# Editing a nanobody against a Bacillales phosphotransferase

The starting design is a nanobody that lies across several helices of a phosphotransferase from Bacillales, with CDR2 reaching a loop at the end of the target chain. Everything said here about structures and binding outcomes comes from computation rather than measurement.

Target sequence: MKKLDKQAFEFTIHKKSMAAKMNKIKQTFGVSEALWGRWQKWLADESMWPTHSSFIHGDLHPAHILVTPDGRVTGLLDWTEGEVADPATDFVIFYFLFGEEKLAEMIKLYEQAGGKTCPRMQEHIIELSSAYPIAVALFAERSGLEDYYAMARAGFGVDEHGNELSTD

Starting nanobody: EVQLVESGGGLVQAGGSLRLFCAASGFTVSGYYMAWLRQAPGKRREWVALINPGGGKAYADSVKDRFTISRDNAKNTVSLQMNSLKPEDTAIYFCARWLAPGYTLWGQGTQVTVSS

Predicted complex (target, then binder):
């Protein structure tokens, strides 16, 4: 069936696409040894990646489900500018804002609301967050904005020459 | 609940020094990309300094070797030591938590004026 094949194909493409992006970033920006090693370990662990057609679809966003007992998350519906908005990005931003424990709760609520999940989704999202600077770099290239180039380089742990940042 | 509050701005003569502070509440600064940006009248906001979660620091060319960004995890603050100030450093300085376009948390800013 074409629909099922597309879902499986998109998952495979996303991992291969991520690996290709990582290689390009290493060549064009540079990447710290620690981050590169983390990425290679993530890529090598097949069990961390969604299998057999997990297709993160944009129809159901975490922002529509975010609840405390009072059912509100201020400002999340406005959190995207339409350029990197997808469910995976929403989960990464949620993780950055609220931490690992809240991410686990959100994944459970997402699944209860009909969202598709995978066995190690939380671990995948946490590792995906380490690759978030790639999305920032792509935005910087499209926009030409030096602020975002600086943000991306800092995320890769390098300066404008590709050398590792000083911690002093 | 979640906010950044800058302080330490003021009027200073060229060649002088100032230290800016950014107090964060509602989140822990050590887990985020924290940055200082500035905006002079009639100019675009430009980044000045940043510190990543691992403690790596970067600076814009215009301030390199004169400004130092620091993070105090115990006080949950980020600071900017500004030395050898020049009139062109005159601007409103903003503390920011960088996440993504549209997801940057900004402080209200603190004015720095450098007189000749």
């Amino acid at each position: 069936m074409k629909k099922l094949d597309k879902q499986a194909f998109e998952f495979t493409i996303h991992k291969k696409s991520m690996a290709a992006k990582m290689n390009k970033i290493k060549q064009t920006f540079g990447v710290s040894e620690a981050l590169w090693g983390r990425w290679q370990k993530w890529l090598a662990d097949e069990s961390m990646w969604p299998t057999h057609s997990s297709f993160i679809h944009g129809d159901l966003h975490p922002a529509h489900i975010l609840v405390t007992p009072d059912g509100r998350v201020t400002g999340l519906l406005d959190w995207t500018e339409g350029e990197v908005a997808d469910p995976a990005t929403d989960f990464v931003i949620f993780y950055f804002l609220f931490g690992e424990e809240k991410l686990a709760e959100m994944i459970k609520l997402y699944e209860q609301a009909g969202g598709k999940t995978c066995p190690r989704m939380q671990e995948h999202i946490i590792e995906l967050s380490s690759a978030y600077p790639i999305a920032v770099a792509l935005f910087a290239e499209r926009s030409g904005l030096e602020d975002y180039y600086a943000m991306a380089r800092a995320g890769f742990g390098v300066d404008e020459h590709g050398n590792e940042l000083s911690t002093d | 609940e979640v906010q950044l509050v800058e302080s330490g701005g003021g009027l200073v003569q060229a060649g002088g020094s100032l230290r800016l502070f950014c107090a964060a509440s509602g989140f822990t600064v050590s887990g985020y990309y924290m940055a200082w940006l500035r905006q002079a009248p009639g100019k675009r906001r430009e980044w000045v300094a940043l510190i990543n979660p691992g403690g790596g620091k970067a600076y814009a060319d215009s301030v390199k070797d004169r400004f130092t960004i620091s993070r105090d995890n115990a006080k949950n603050t980020v600071s900017l030591q500004m030395n050898s100030l020049k009139p062109e450093d005159t601007a409103i300085y903003f503390c920011a938590r960088w996440l993504a376009p549209g997801y940057t948390l900004w402080g209200q800013g603190t004015q720095v004026t450098v007189s000749s």

Numbering runs sequentially along each chain, without an antibody scheme. In CDR3, Leu99 rests on the target's Phe96 and Leu97, while Trp98 meets its Asp147 and Met151. The nanobody's Tyr33, Trp47 and Leu50 line the target helix from Glu146 to Gly155, and its Lys57 lies along the terminal loop.

## Tyr103Ile

Tyr103 in CDR3 leans on the target's Ile93. With isoleucine there, the variant is a far poorer predicted binder and has no reliable pose. Hydrophobicity alone apparently cannot replace the broad ring and its hydroxyl.

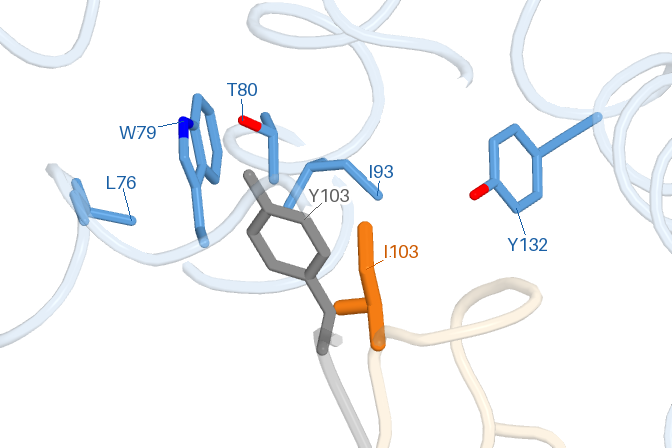
Tyr103Ile laid onto the parent's pose near target Trp79 and Ile93, with the old side chain gray, the new one orange and target residues blue. Throughout, dashed lines are the polar contacts of just the one model drawn; the description keeps to bonds found in a majority of the models.

## Leu99Tyr

Leu99, which covers the target's Phe96 and Leu97, becomes tyrosine. Predicted binding is essentially unchanged, so the parent sequence stays. The ring keeps target Phe96, trades Leu97 for Tyr132 and hydrogen-bonds to the Ser129 backbone, while binder Lys64 gains a salt bridge to target Glu160. This patch seems to accept another large, mostly nonpolar side chain.

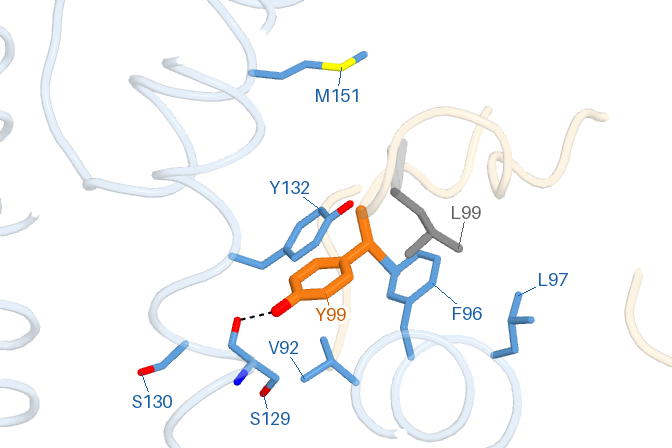
Leu99Tyr with target Phe96, Leu97, Ser129 and Tyr132.

## Arg97Lys

Lysine replaces Arg97, a CDR3 residue that only grazes the target's Leu97. The variant underperforms badly in silico and cannot be placed with confidence. Since the charge is preserved, arginine's shape or hydrogen bonding may support the loop.

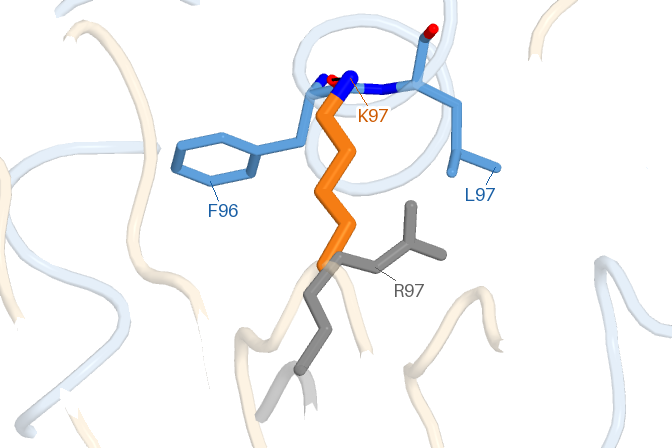
Arg97Lys beside target Phe96 and Leu97.

## Gly102His

Gly102 in CDR3 brushes the target's Trp79. Histidine here is predicted to impair binding, and the pose becomes uncertain. The loop may need glycine's small size or backbone freedom.

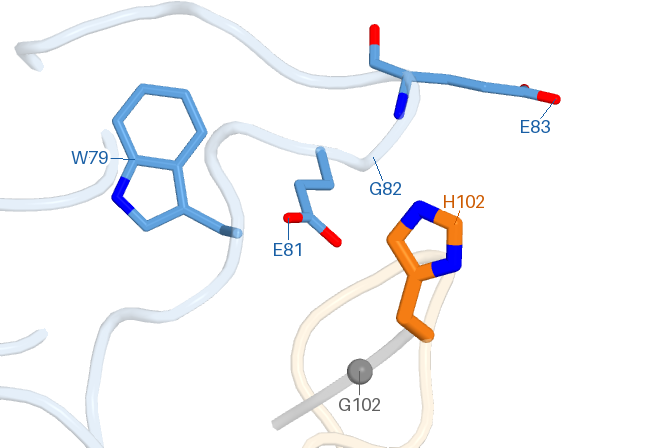
Gly102His near target Trp79 and Glu81.

## Gly55Tyr

In CDR2, Gly55 sits just within reach of target Ser166 and Thr167. Tyrosine makes this a much poorer predicted binder, with no dependable pose. A bulky ring probably suits this glycine-rich turn badly.

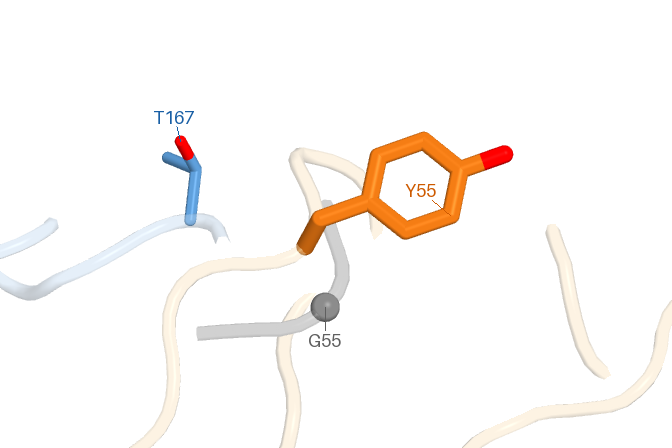
Gly55Tyr with target Thr167.

## Gly56Thr

The neighboring Gly56, which skims target Leu165, Ser166 and Thr167, becomes threonine. The edit is predicted to impair binding severely. No convincing pose emerges, perhaps because a β-branched residue restricts the turn.

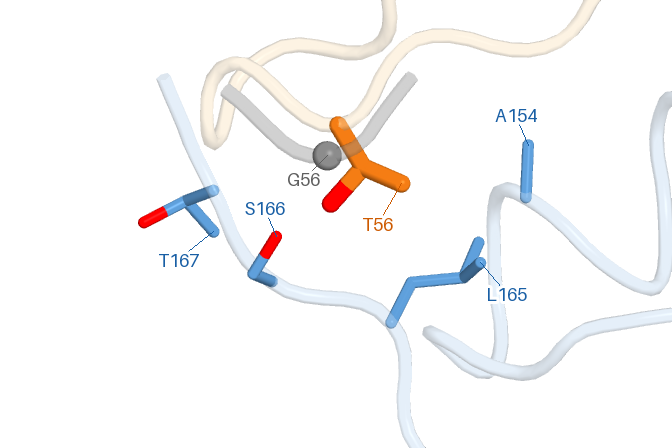
Gly56Thr alongside target Leu165, Ser166 and Thr167.

## Tyr103Lys

This variant puts lysine in place of Tyr103, the ring against target Ile93. It underperforms by a wide margin in silico, and its placement is unresolved. Taken with isoleucine, this suggests that the position favors an aromatic ring.

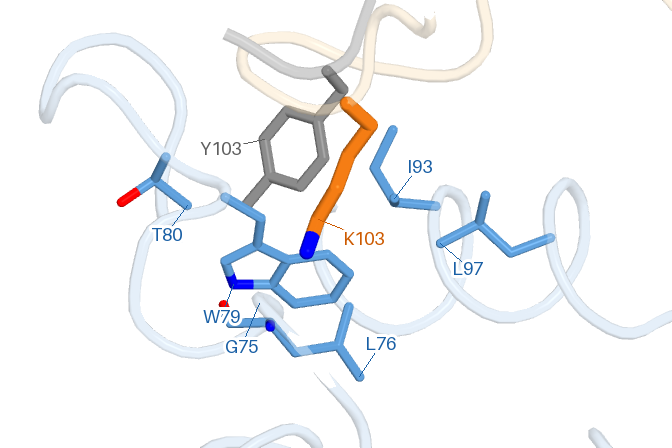
Tyr103Lys laid onto the parent's pose, near target Trp79, Ile93 and Leu97.

## Leu99His

Histidine takes over from Leu99 on the target's Phe96 and Leu97. The result is a far poorer predicted binder that lacks a trustworthy pose. Histidine is smaller and more polar than the tolerated tyrosine, and likely covers this greasy patch less well.

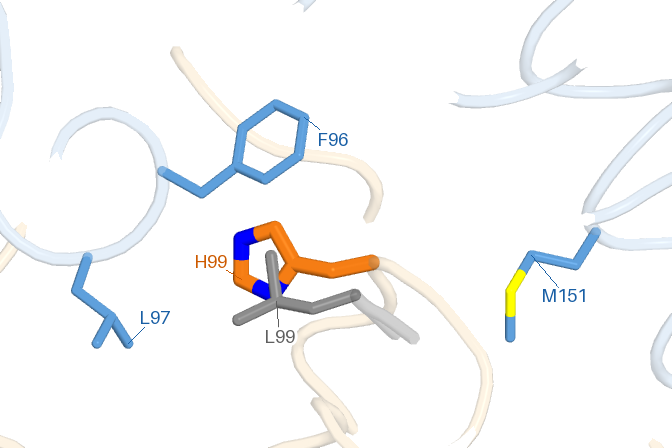
Leu99His with target Phe96, Leu97 and Met151.

## Lys57Asn

Lys57 in CDR2 makes a backbone hydrogen bond with target Ser166 and lies against Asp168. Asparagine is predicted to impair binding greatly, leaving the pose in doubt. Either residue could make that bond, so lysine's length or positive charge may matter beside this acidic loop.

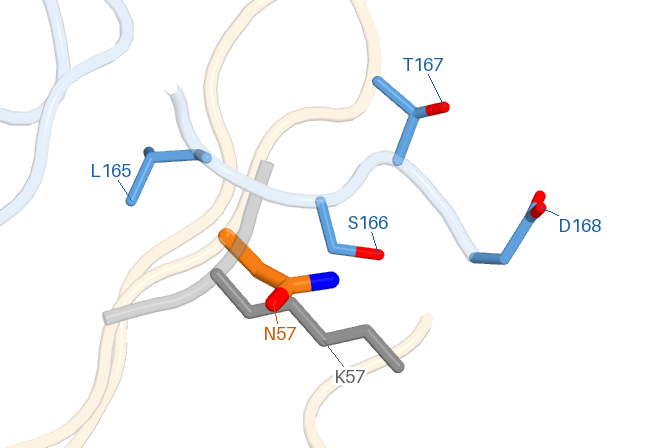
Lys57Asn beside target Ser166 and Asp168.

## Gly54Glu

Gly54 in CDR2, in glancing contact with target Thr167, becomes glutamate. This variant outperforms the starting design in silico and becomes the parent sequence. Glu54 itself still hardly reaches Thr167. Elsewhere, binder Lys64 gains a salt bridge to target Glu160 and binder Tyr103 meets target Leu77, while binder Lys57 leaves target Asp168. Any benefit looks indirect, and the local contacts do not explain it.

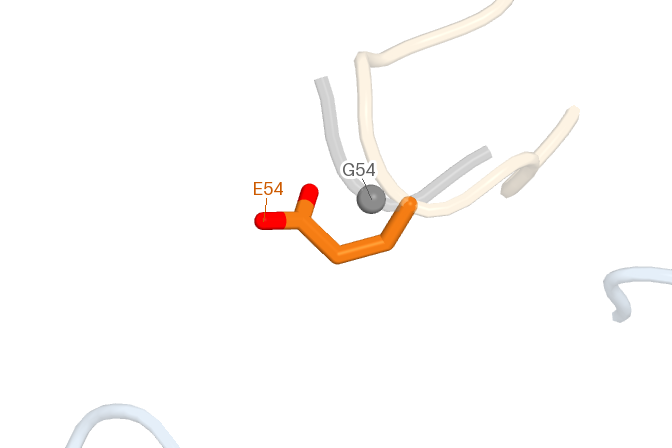
Gly54Glu, with no target residue close enough to draw.

## Tyr33Trp

Tyr33 in CDR1 lies over target Ala154 and Gly155. With tryptophan, the variant is a much poorer predicted binder and finds no clear pose. Those small target residues allow a close approach, probably leaving little room for a double ring.

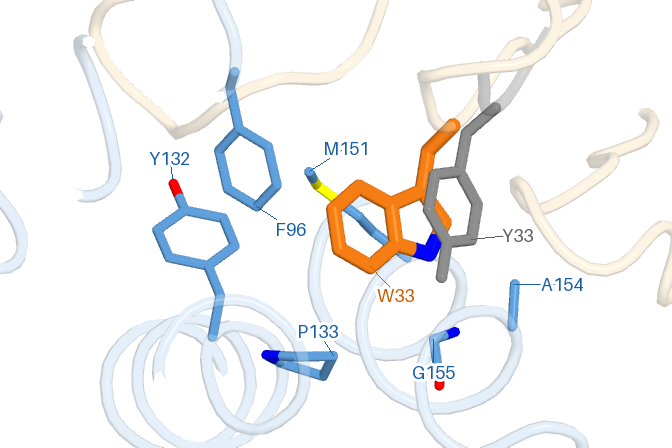
Tyr33Trp with target Met151, Ala154 and Gly155.

## Ala58Leu

Ala58 in CDR2 scarcely reaches target Leu165. Leucine is predicted to improve binding, and it joins Glu54 in the parent sequence. The longer side chain nestles against target Ala150, Asp159 and Leu165, plausibly filling a space between helix and loop that alanine leaves open.

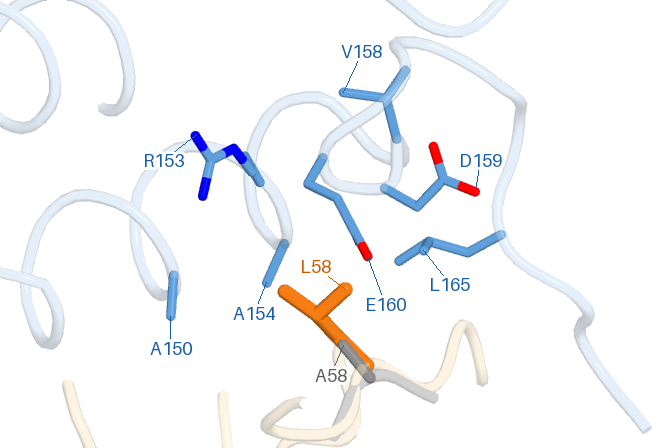
Ala58Leu among target Ala150, Asp159 and Leu165.

## Pro101Asp

Aspartate replaces Pro101 in CDR3, which rests on target Tyr148. The variant is a better predicted binder, and the edit is carried forward. Asp101 lies against target Tyr132 and hydrogen-bonds to it, with a backbone hydrogen bond to Tyr148 as well.

The pose also shifts. Binder Tyr33 and Leu50 reach target Met151, and Tyr33 bonds to the target's Gly155 backbone. In exchange, hydrogen bonds from binder Tyr32, Trp47 and Lys57 to target Phe96, Asp147 and Ser166, respectively, disappear. A carboxylate suits a tyrosine hydroxyl, and removing proline frees a backbone NH, so the gain may reflect both new bonding and the reseating.

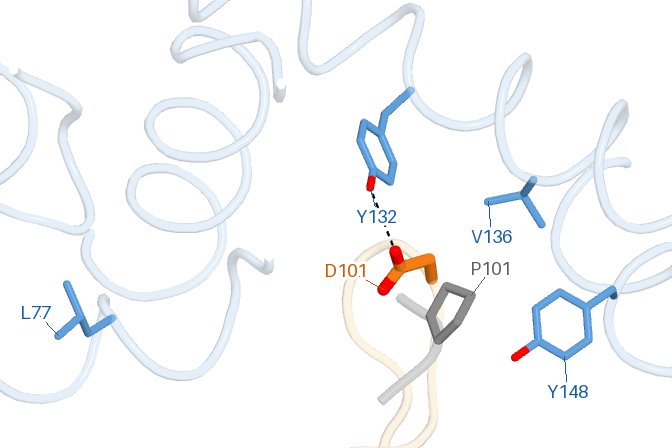
Pro101Asp with target Tyr132 and Tyr148.

## Glu54Asn

In the current parent sequence, Glu54 sits against target Thr167 and shares a backbone hydrogen bond with Asp168. The asparagine variant underperforms heavily in silico, with no credible pose. Glutamate's reach or charge may help position the turn.

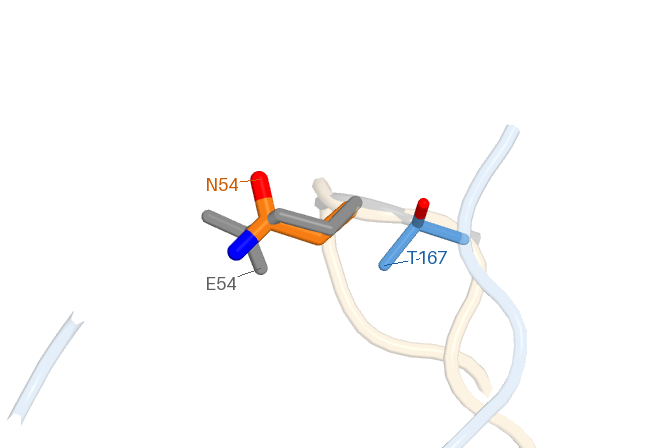
Glu54Asn laid onto the parent's pose, near target Thr167.

## Gly55Tyr in the edited parent sequence

Gly55, now lightly touching target Ser166 and Asp168, again becomes tyrosine. This is predicted to impair binding sharply. The ring only skims target Ser166 and Thr167, and the pose moves. Binder Glu54 loses its hold on the target loop, and Tyr33 loses its bond to target Gly155. The added bulk seems to disturb its neighbors while contributing little.

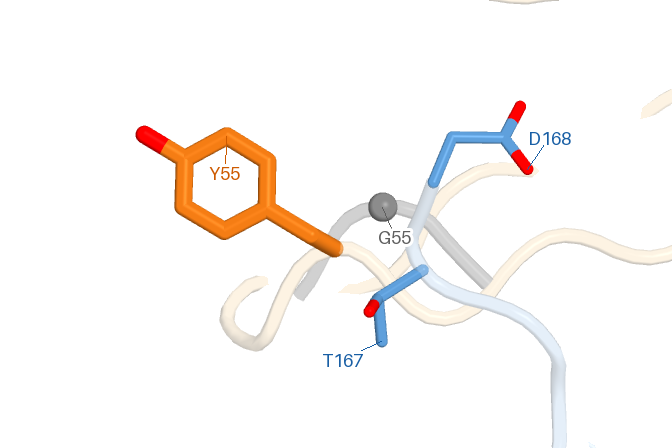
Gly55Tyr beside target Thr167 and Asp168.

## Leu99Thr

Leu99, still on target Phe96 and Leu97, is changed to threonine. A far poorer predicted binder results, without a settled pose. As with histidine, the likely problem is too little nonpolar surface, which leucine and tyrosine both supply.

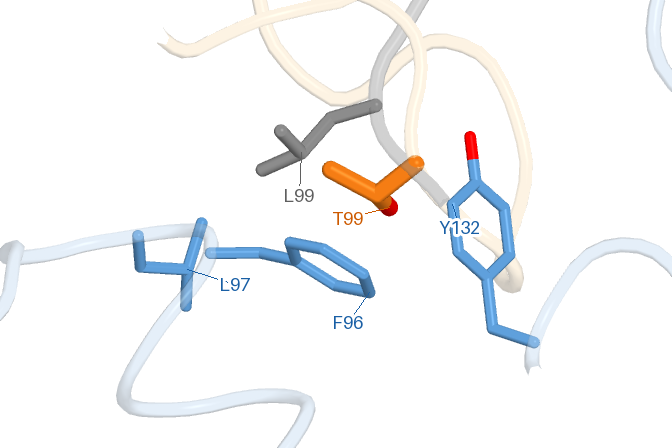
Leu99Thr with target Phe96, Leu97 and Tyr132.

## Tyr32Asn

Tyr32 in CDR1 now only grazes target Leu97. With asparagine, the variant performs about the same in silico, and the parent sequence is retained. Asn32 makes no persistent target contact, and binder Tyr33 loses its bond to target Gly155. Position 32 appears peripheral in this pose.

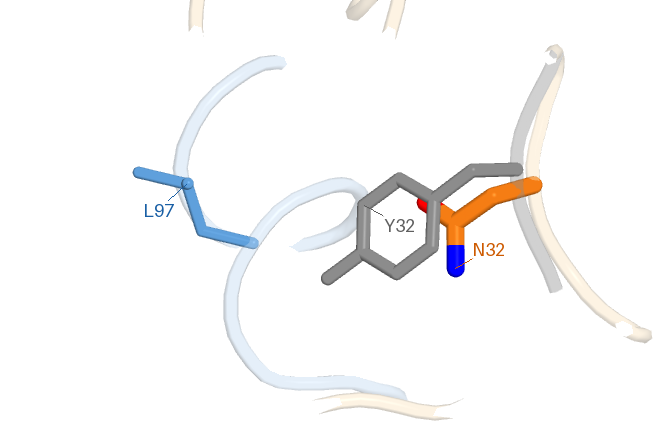
Tyr32Asn near target Leu97.

## Glu54Tyr

Tyrosine replaces Glu54, which contacts target Thr167 and Asp168. In silico the variant greatly underperforms the parent sequence, and its pose is indeterminate. Glutamate is thus favored over three neutral residues of different sizes, which hints at a role for charge, although no salt bridge from Glu54 accounts for it.

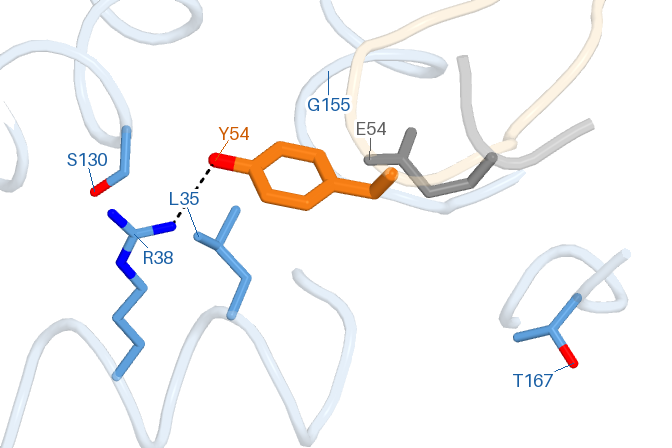
Glu54Tyr with target Arg38, Gly155 and Thr167.

## The final design and what the target favors

The best design combines Gly54Glu, Ala58Leu and Pro101Asp. It is a far better predicted binder than the starting nanobody, and its interface is modelled with confidence.

Final sequence: EVQLVESGGGLVQAGGSLRLFCAASGFTVSGYYMAWLRQAPGKRREWVALINPEGGKLYADSVKDRFTISRDNAKNTVSLQMNSLKPEDTAIYFCARWLADGYTLWGQGTQVTVSS

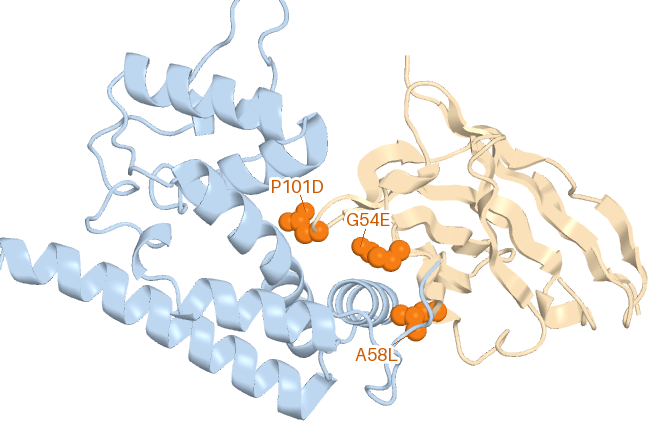
The final complex, with the target pale blue, the binder pale orange and the side chains that differ from the start as orange spheres.

The predictions favor broad hydrophobic coverage of the target helix around Ala150, Met151 and Ala154, supplied by the binder's Tyr33, Trp47, Leu50, Leu58, Trp98 and Tyr103. Leu58 also bridges to the target loop. The target's Phe96 and Leu97 call for a large, mostly nonpolar residue at binder position 99.

Around this core, the predictions favor aspartate at binder position 101, facing target Tyr132, and glutamate at 54, beside target Thr167. The binder's Asn52 hydrogen-bonds to the target's Ala154 backbone, and framework Lys64 and Arg71 form salt bridges with target Glu160 and Asp168, though no edit tests these.

On the binder, they favor keeping Lys57, Arg97, Tyr103 and the glycines at 55, 56 and 102, and avoiding tryptophan at 33 or smaller polar residues at 99. Sparse contact with the target does not by itself mean that a position is free to change.